# Side-chain replacements in a nanobody designed against RelB

The target was the bacterial addiction module antitoxin RelB: MSFTISYHETVVKQDIPKLSKSDREQIRHAIETKLTESPEVFGKPLRRSLKGYRKLRVGDYRVIFRIEGSIVKILVIQHRSVVYKKTDQRLAA

The starting binder was a nanobody (VHH) of 126 residues: QVQLVESGGGLVQPGGSLRLSCAASGFTSSIFPPSYMGWFRQAPGQGLEAVAAIFIYDGNTYYADSVKGRFTISRDNSKNTLYLQMNSLRAEDTAVYYCAALAGGWSGNPDEFDYWGQGTLVTVSS

Computed backbone of the complex, before any changes:
Amino acid sequence: MSFTISYHETVVKQDIPKLSKSDREQIRHAIETKLTESPEVFGKPLRRSLKGYRKLRVGDYRVIFRIEGSIVKILVIQHRSVVYKKTDQRLAA
Amino acid sequence: QVQLVESGGGLVQPGGSLRLSCAASGFTSSIFPPSYMGWFRQAPGQGLEAVAAIFIYDGNTYYADSVKGRFTISRDNSKNTLYLQMNSLRAEDTAVYYCAALAGGWSGNPDEFDYWGQGTLVTVSS
């Protein structure tokens, strides 16, 4: 079963435009090959305040998402050093 | 499969005007949405030159010095169409013009654009 990818507005306006060519190619490829087919296999469940969300690691970047039916909703694409802070900020908004 | 289809090229006299269009389709949810769209050109025997680009989300535009004040890039959100209005055309504007899209950050290098049209020829000659 194929999953549809949905990007949060701030991922589109802020996270993706900051990616270098190399990083966006790696991340796009990982989303396309892993999250459209088997997001529950490749996404590590998160706990505590981020319960219900999952994390995909791509090099030094993290993709934070949740699965809702056949839709993978991407909330954050950020470097591992800031990803949880950004996730908290977007969930508080 | 992403498709970018240019139209509006042709033969025009110096001082004339042309409006290029680029219809964009095929961006699925599994592909990053584009953040930049742009026009590039290549004259015979020359390298590829960035003509104009637009950041989709705030509308900021970029122009080559050689076209500032003469060319205008714009986008119709409702039709997913990019335009290049070319006024006061000169012989040195003769080139194949390409529409391109970038789903990511842009440092000004044409090599960073991911998707390219097949091009439309603009000839400026008396």
């Amino acid at each position: 079963m194929s999953f549809t990818i949905s990007y949060h507005e701030t991922v589109v306006k802020q996270d993706i435009p900051k990616l270098s060519k190399s990083d966006r190619e790696q991340i796009r490829h990982a989303i396309e090959t892993k999250l459209t087919e088997s997001p529950e296999v490749f996404g590590k469940p998160l706990r505590r305040s981020l319960k219900g969300y999952r994390k995909l690691r791509v090099g030094d970047y993290r993709v934070i998402f949740r699965i809702e039916g056949s839709i993978v909703k991407i909330l954050v694409i950020q470097h591992r050093s800031v990803v949880y802070k950004k996730t908290d900020q977007r969930l508080a908004a | 499969q992403v498709q970018l289809v240019e139209s509006g090229g042709g033969l025009v006299q110096p001082g004339g005007s042309l409006r290029l269009s680029c219809a964009a389709s095929g961006f699925t949810s599994s592909i990053f949405p584009p953040s930049y769209m742009g026009w590039f050109r290549q004259a015979p025997g020359q390298g590829l030159e960035a003509v104009a680009a637009i950041f989709i989300y705030d509308g900021n535009t970029y122009y080559a010095d050689s076209v500032k004040g003469r060319f205008t890039i714009s986008r119709d959100n409702s039709k997913n169409t990019l335009y290049l209005q070319m006024n006061s055309l000169r012989a040195e504007d003769t080139a194949v013009y390409y529409c391109a899209a970038l789903a990511g950050g842009w440092s000004g290098n044409p090599d960073e654009f991911d998707y390219w049209g097949q091009g439309t020829l603009v000839t400026v000659s008396s």

The site comprised a helical stretch of the target from V12 to T36, interrupted by a loop at L19 and S20, together with strand residues T4, I5, Y7 and I77. Numbering runs sequentially along each chain and follows no antibody scheme.

All three of the binder's recognition loops approached this surface. In CDR1, F32 lay among target Y7, I16, R24, I27, R28, I31 and I77. In CDR2, F55 rested on target P17, and Y57 on target V12 and K13. CDR3 ran along the target from P17 to R24.

All structures and binding effects described here were predicted by computer, not measured in a laboratory. Each candidate was built from the best design so far, called the reference, and compared with it.

## I31D

The I31D replacement in CDR1 was predicted to enhance affinity. The isoleucine had only grazed target Y7, whereas the aspartate formed a salt bridge with target R28. Binder S30 also gained a hydrogen bond from its backbone to target Y7, while binder G105 lost its backbone bond to target L19. Trading an underused hydrophobic group for a complementary charge probably explained the gain. This candidate became the reference.

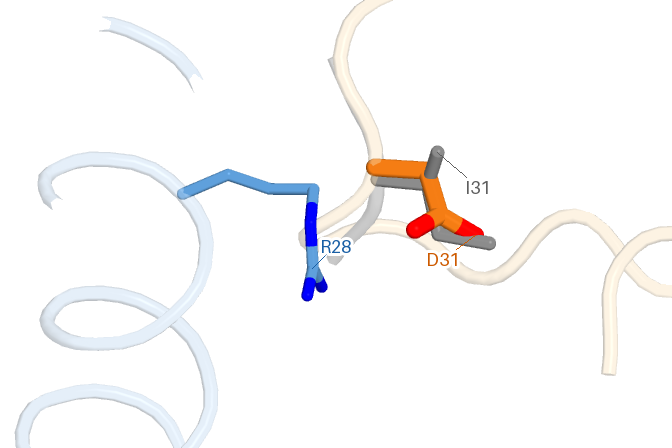
I31D beside target R28, with the old side chain in gray, the new one in orange and the target residue in blue. Here and below, any dashes link polar atoms that lie close in one sampled model; some don't hold up in repeat predictions, and the text doesn't count them.

## L102K

In the predictions, L102K appeared to compromise binding severely. The CDR3 leucine had made only marginal contact with target R24, and with lysine the binder could not be placed reliably. A positive charge near that arginine may have been repelled, or the leucine may have supported the loop's shape. L102 was kept.

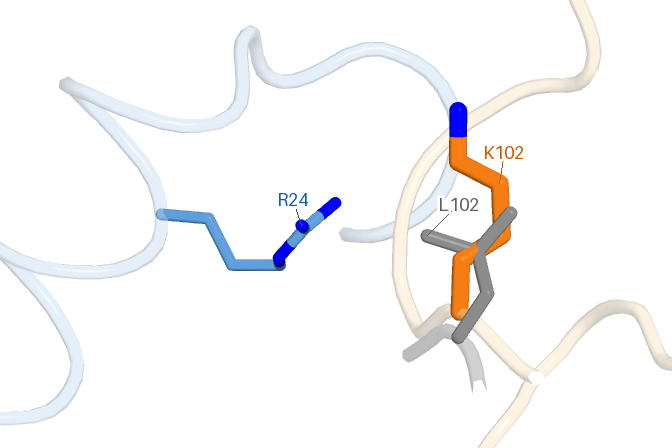
L102K shown with target R24.

## D31W

Modelled binding after D31W was far worse than that of the reference, and no dependable complex emerged. Tryptophan could not reproduce the aspartate's salt bridge to target R28, and its large ring may have been hard to accommodate. The aspartate stayed.

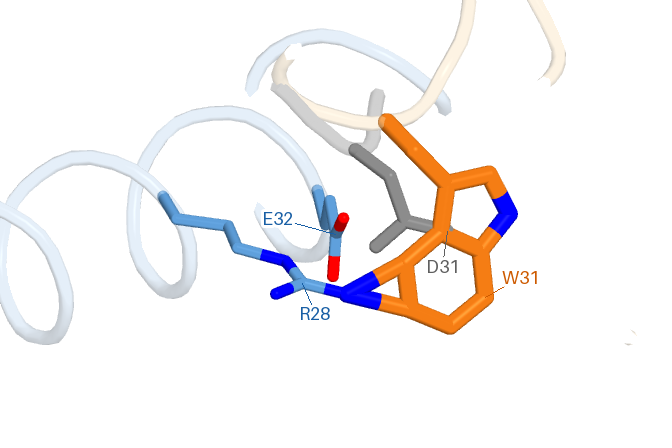
D31W shown with target R28 and E32.

## D111E

D111E appeared to have essentially no effect on predicted binding. In the reference, this CDR3 aspartate only brushed target K21, and glutamate did the same. The longer side chain preserved the charge without finding a new partner, and it was not adopted.

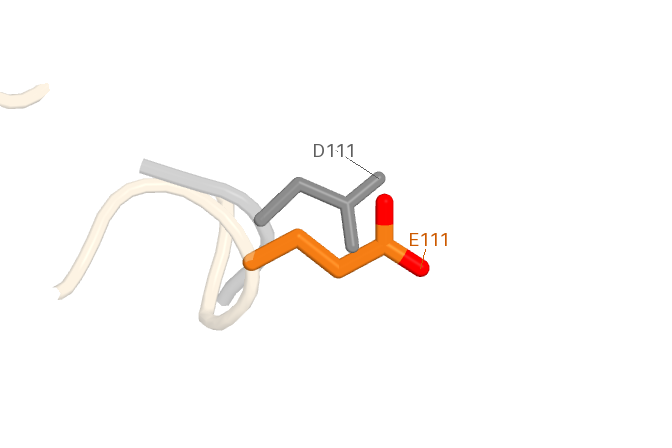
D111E, with no target residue close enough to be drawn.

## S29Y

Binding was computed for S29Y, which hurt it badly. In the reference, this CDR1 serine sat against target T4 and I5 and hydrogen-bonded to the backbone of I5. The tyrosine candidate had no trustworthy placement. Tyrosine also carries a hydroxyl, but at the far end of a ring, probably too distant to serve the same purpose. The reference was unchanged.

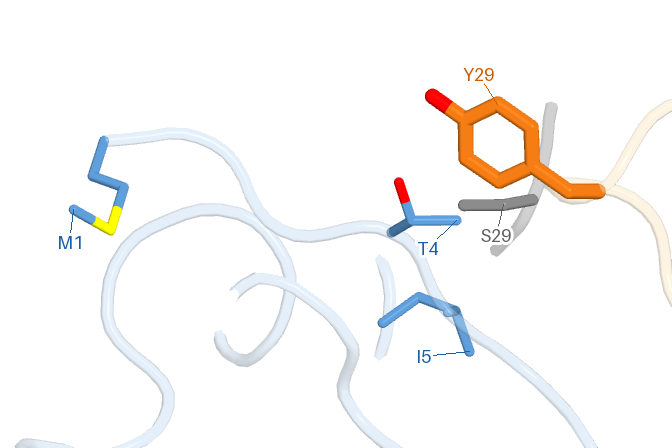
S29Y shown with target M1, T4 and I5.

## N109S

The story with N109S was simple: it was predicted to bind about as well as the reference. Neither asparagine nor serine made a lasting contact with the target from this CDR3 position, which was consistent with the neutral result. N109 was retained.

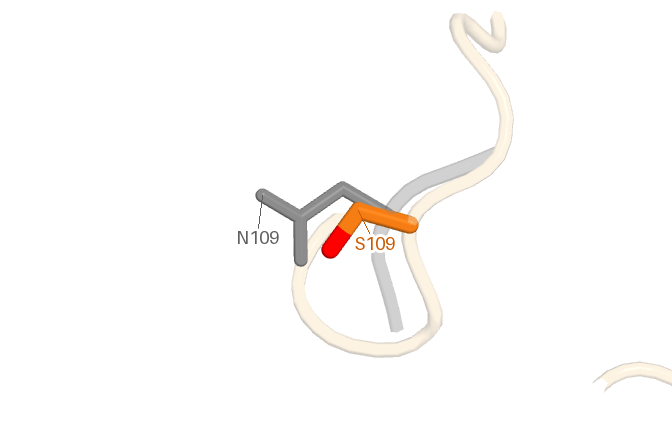
N109S, with no target residue near enough to appear.

## S30D

S30D was predicted to reduce affinity sharply. The CDR1 serine had leaned on target E32 and bonded through its backbone to target Y7, while the aspartate merely skimmed target R28. Binder S29 lost its hold on target I5, and binder D31 lost its salt bridge, although binder G105 regained its backbone bond to target L19. Repulsion from target E32 may have displaced CDR1, so a charge that suited one position failed next door. The candidate was dropped.

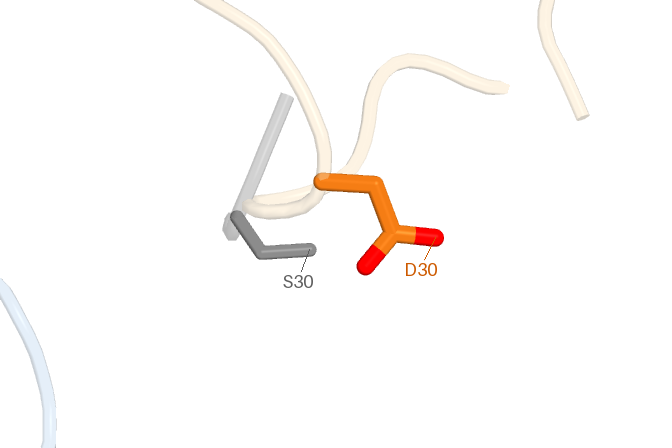
S30D, with the old binder laid onto the new pose and no target residue close enough to be drawn.

## S29L

According to the calculations, S29L appeared to weaken binding greatly, leaving the binder's position uncertain. Leucine had no hydroxyl to offer the backbone of target I5, and its branched side chain may have crowded the strand. Serine remained in place.

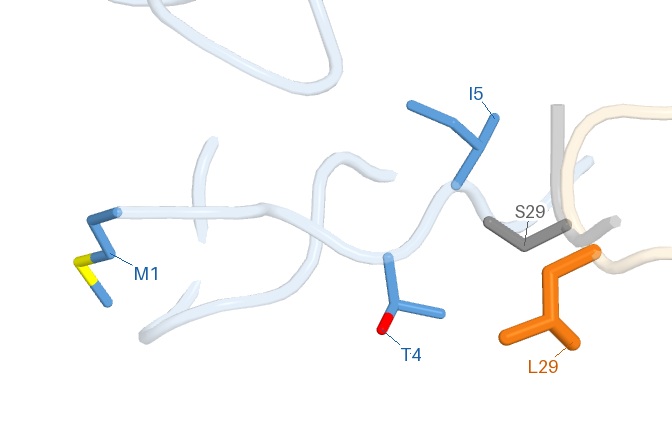
S29L shown with target M1, T4 and I5.

## Y57R

Predicted binding after Y57R fell far below that of the reference. The CDR2 tyrosine had rested against target V12, and with arginine no convincing arrangement was found. A flexible, charged side chain was probably a poor substitute for a ring on that hydrophobic surface, particularly with target K13 nearby. Y57 was kept.

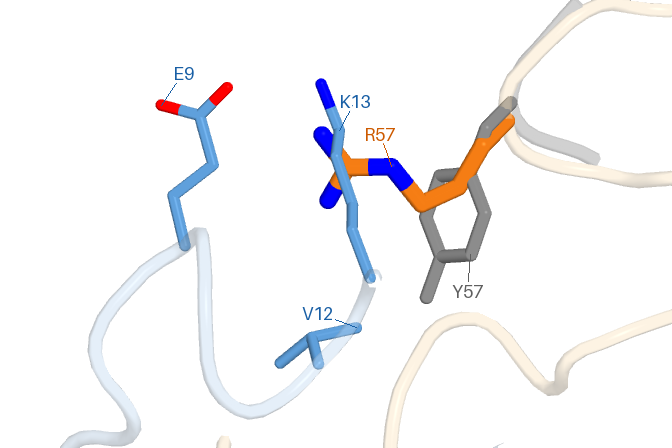
Y57R laid onto the earlier design's pose, with target E9, V12 and K13.

## G105S

G105S appeared to improve predicted binding greatly. In the reference, this CDR3 glycine made only slight contact with target P17. Serine formed backbone-to-backbone hydrogen bonds with target P17 and L19, nestled against target K18, and used its hydroxyl to bond to the L19 backbone. Binder F32 also gained contact with target L19.

Where a helix gives way to a loop, backbone groups are often free to take partners. Serine probably exploited this while making CDR3 less flexible. The candidate, carrying I31D/G105S, became the reference.

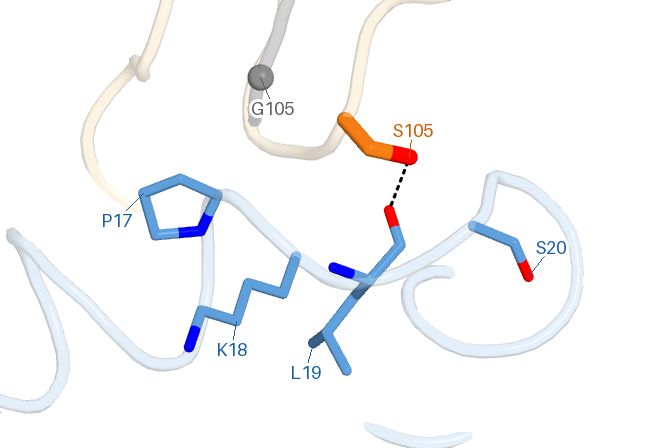
G105S shown with target P17, K18, L19 and S20.

## D31N

Binding was modelled for D31N, which hurt it substantially. The salt bridge to target R28 gave way to a faint contact with target Y7. The hydrogen bonds from binder S29 to target I5 and from binder S30 to target Y7 also disappeared. Asparagine is nearly the same shape as aspartate but neutral, so this comparison pointed to charge as the useful property. D31 stayed.

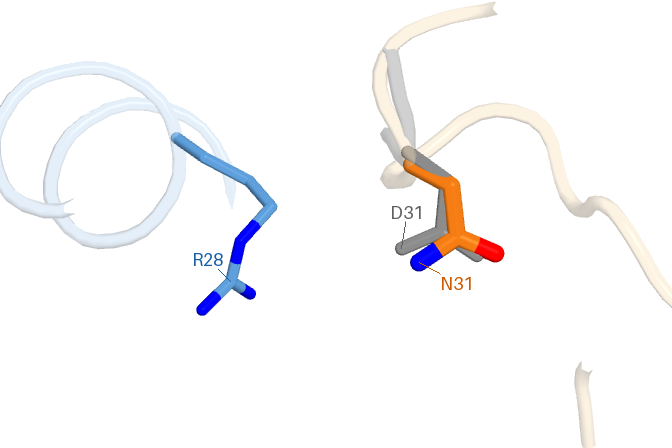
D31N shown with target R28.

## S29F

As for S29F, it was expected to bind far worse than the reference. No reliable complex was obtained to show what became of the serine's contacts with target T4 and I5. Like tyrosine, phenylalanine probably put too much bulk against the strand, and it could not supply the hydrogen bond. It was set aside.

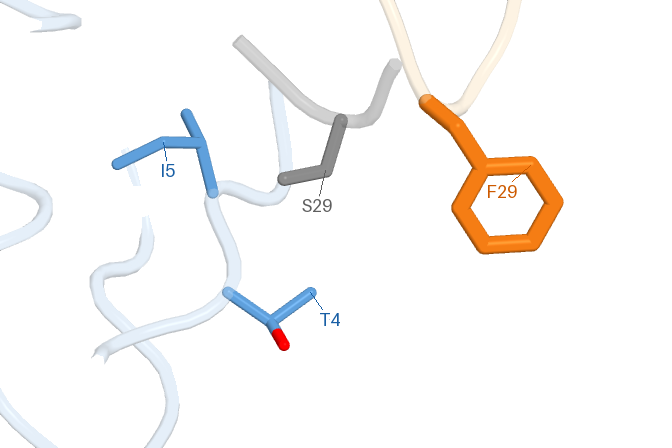
S29F laid onto the earlier design's pose, with target T4 and I5.

## D31S

In the modelled complex, D31S was a strongly affinity-reducing change. Serine lost the salt bridge to target R28 and scarcely reached target Y7. Being small and polar was apparently not enough here, which again suggested a need for negative charge. The reference stood.

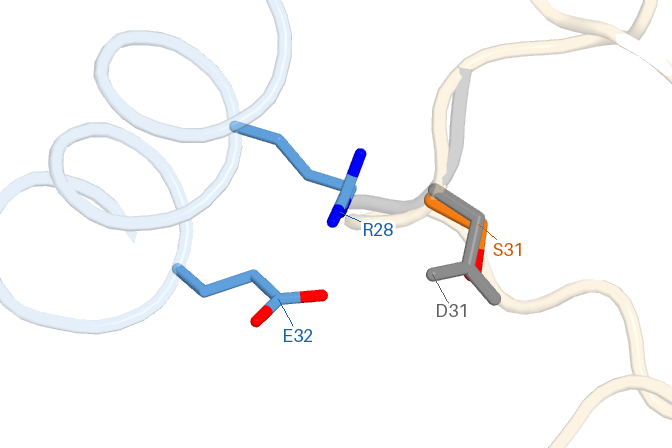
D31S shown with target R28 and E32.

## S29M

In the predictions, S29M appeared to compromise binding heavily, and the binder found no well-defined position. Methionine is flexible, but it is still longer than serine and cannot replace its hydrogen bond to the backbone of target I5. Flexibility seemingly did not compensate, and S29 was retained.

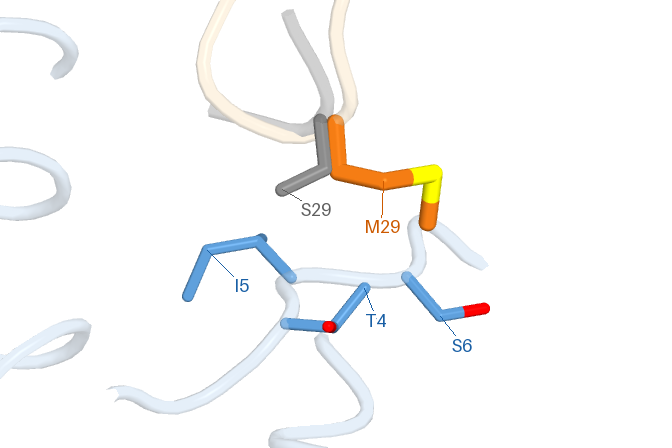
S29M shown with target T4, I5 and S6.

## F32W

Computed binding after F32W was much worse than that of the reference. Tryptophan kept many of the phenylalanine's contacts and added a hydrogen bond to target Y7, but no longer reached target I31 or I77. Binder S105 gained a bond to the backbone of target S20, while binder S29 lost its contacts with target T4 and I5, including its hydrogen bond.

The larger ring probably sat less deeply in the pocket and lifted CDR1 off the strand, a cost that the new hydrogen bonds did not repay. F32 was kept.

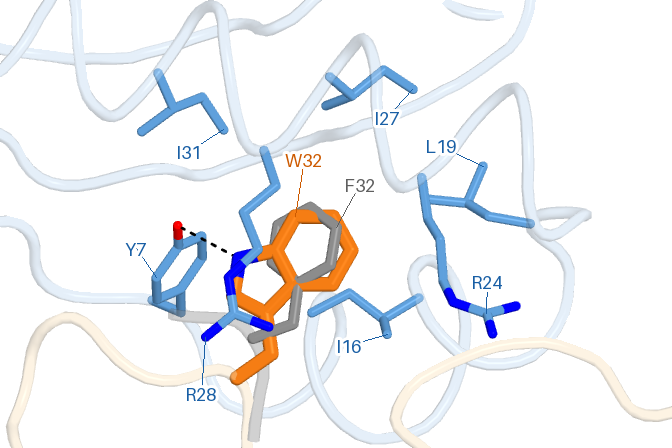
F32W shown with target Y7, I16, L19, R24, I27, R28 and I31.

## A103G

A103G appeared to leave predicted binding about the same. The CDR3 alanine had bonded through its backbone to target R24, whereas glycine made only glancing contact with target I16 and R24. Binder D114 gained a salt bridge with target K21, which may have offset the loss. The replacement was not carried forward.

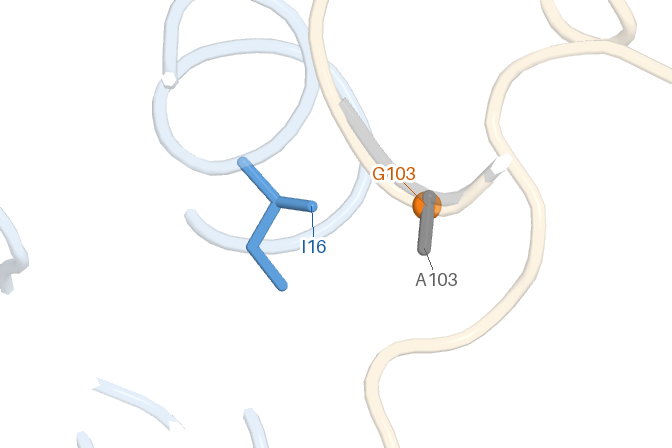
A103G shown with target I16.

## G104Q

Binding was calculated for G104Q, which hurt it severely. The CDR3 glycine had lightly touched target I16, P17, L19 and R24, and the glutamine candidate could not be positioned with any certainty. Light contact need not mean spare room: the loop may have passed too close to admit a side chain, or needed a bend that favors glycine. G104 stayed.

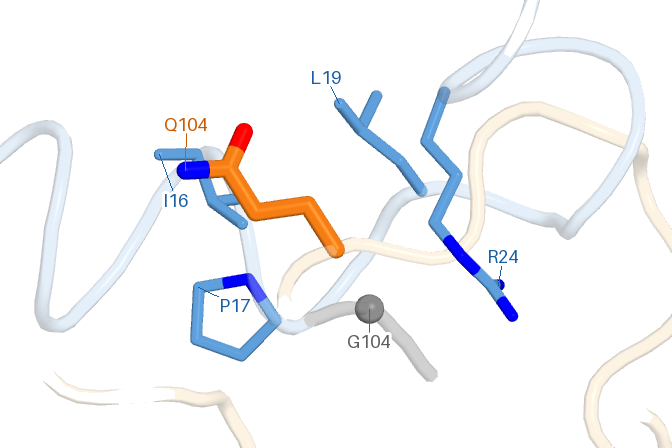
G104Q laid onto the earlier design's pose, with target I16, P17, L19 and R24.

## The final design

The best design carried I31D/G105S. It was predicted to bind far better than the starting nanobody, and its interface was modelled with confidence.

Its sequence was: QVQLVESGGGLVQPGGSLRLSCAASGFTSSDFPPSYMGWFRQAPGQGLEAVAAIFIYDGNTYYADSVKGRFTISRDNSKNTLYLQMNSLRAEDTAVYYCAALAGSWSGNPDEFDYWGQGTLVTVSS

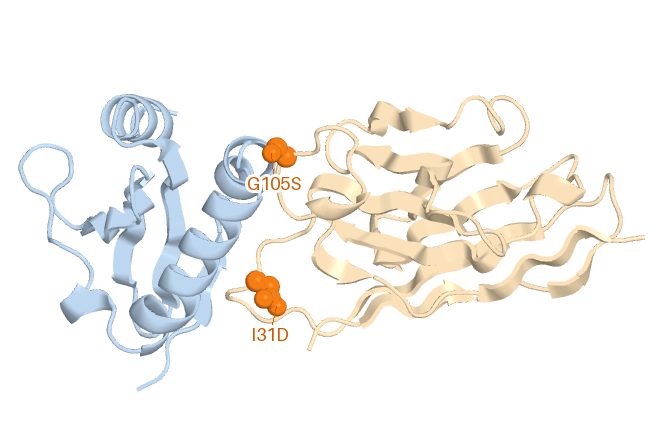
The whole final complex, with the target in pale blue, the binder in pale orange and the side chains changed by I31D/G105S as orange spheres.

## What this target wants from a binder

In CDR1, the predictions favored a closely fitted run of side chains. Binder position 29 called for a small hydroxyl-bearing residue against the target strand at I5, and serine suited position 30, near target Y7 and E32. Position 31 did best with a negative charge facing target R28. At position 32, phenylalanine reached target I31 and I77 in the largely hydrophobic pocket.

In CDR2, the favored design kept aromatic rings, with F55 on target P17 and Y57 on target V12 and K13, though only Y57 was varied. In CDR3, the predictions favored glycine at 104 and serine at 105, which bonded to the target backbone at P17 and L19. Binder P33, S35, E112 and D114 also contacted the target but were never replaced. Conservative changes at binder positions 103, 109 and 111 made little difference.

The predictions argued against extra bulk at binder positions 29, 32 and 104, an acidic residue at 30, a neutral residue at 31, and positive charge at 57 or 102. Overall, they favored keeping the aromatic contacts intact and placing short polar side chains where a target charge or backbone group was within reach.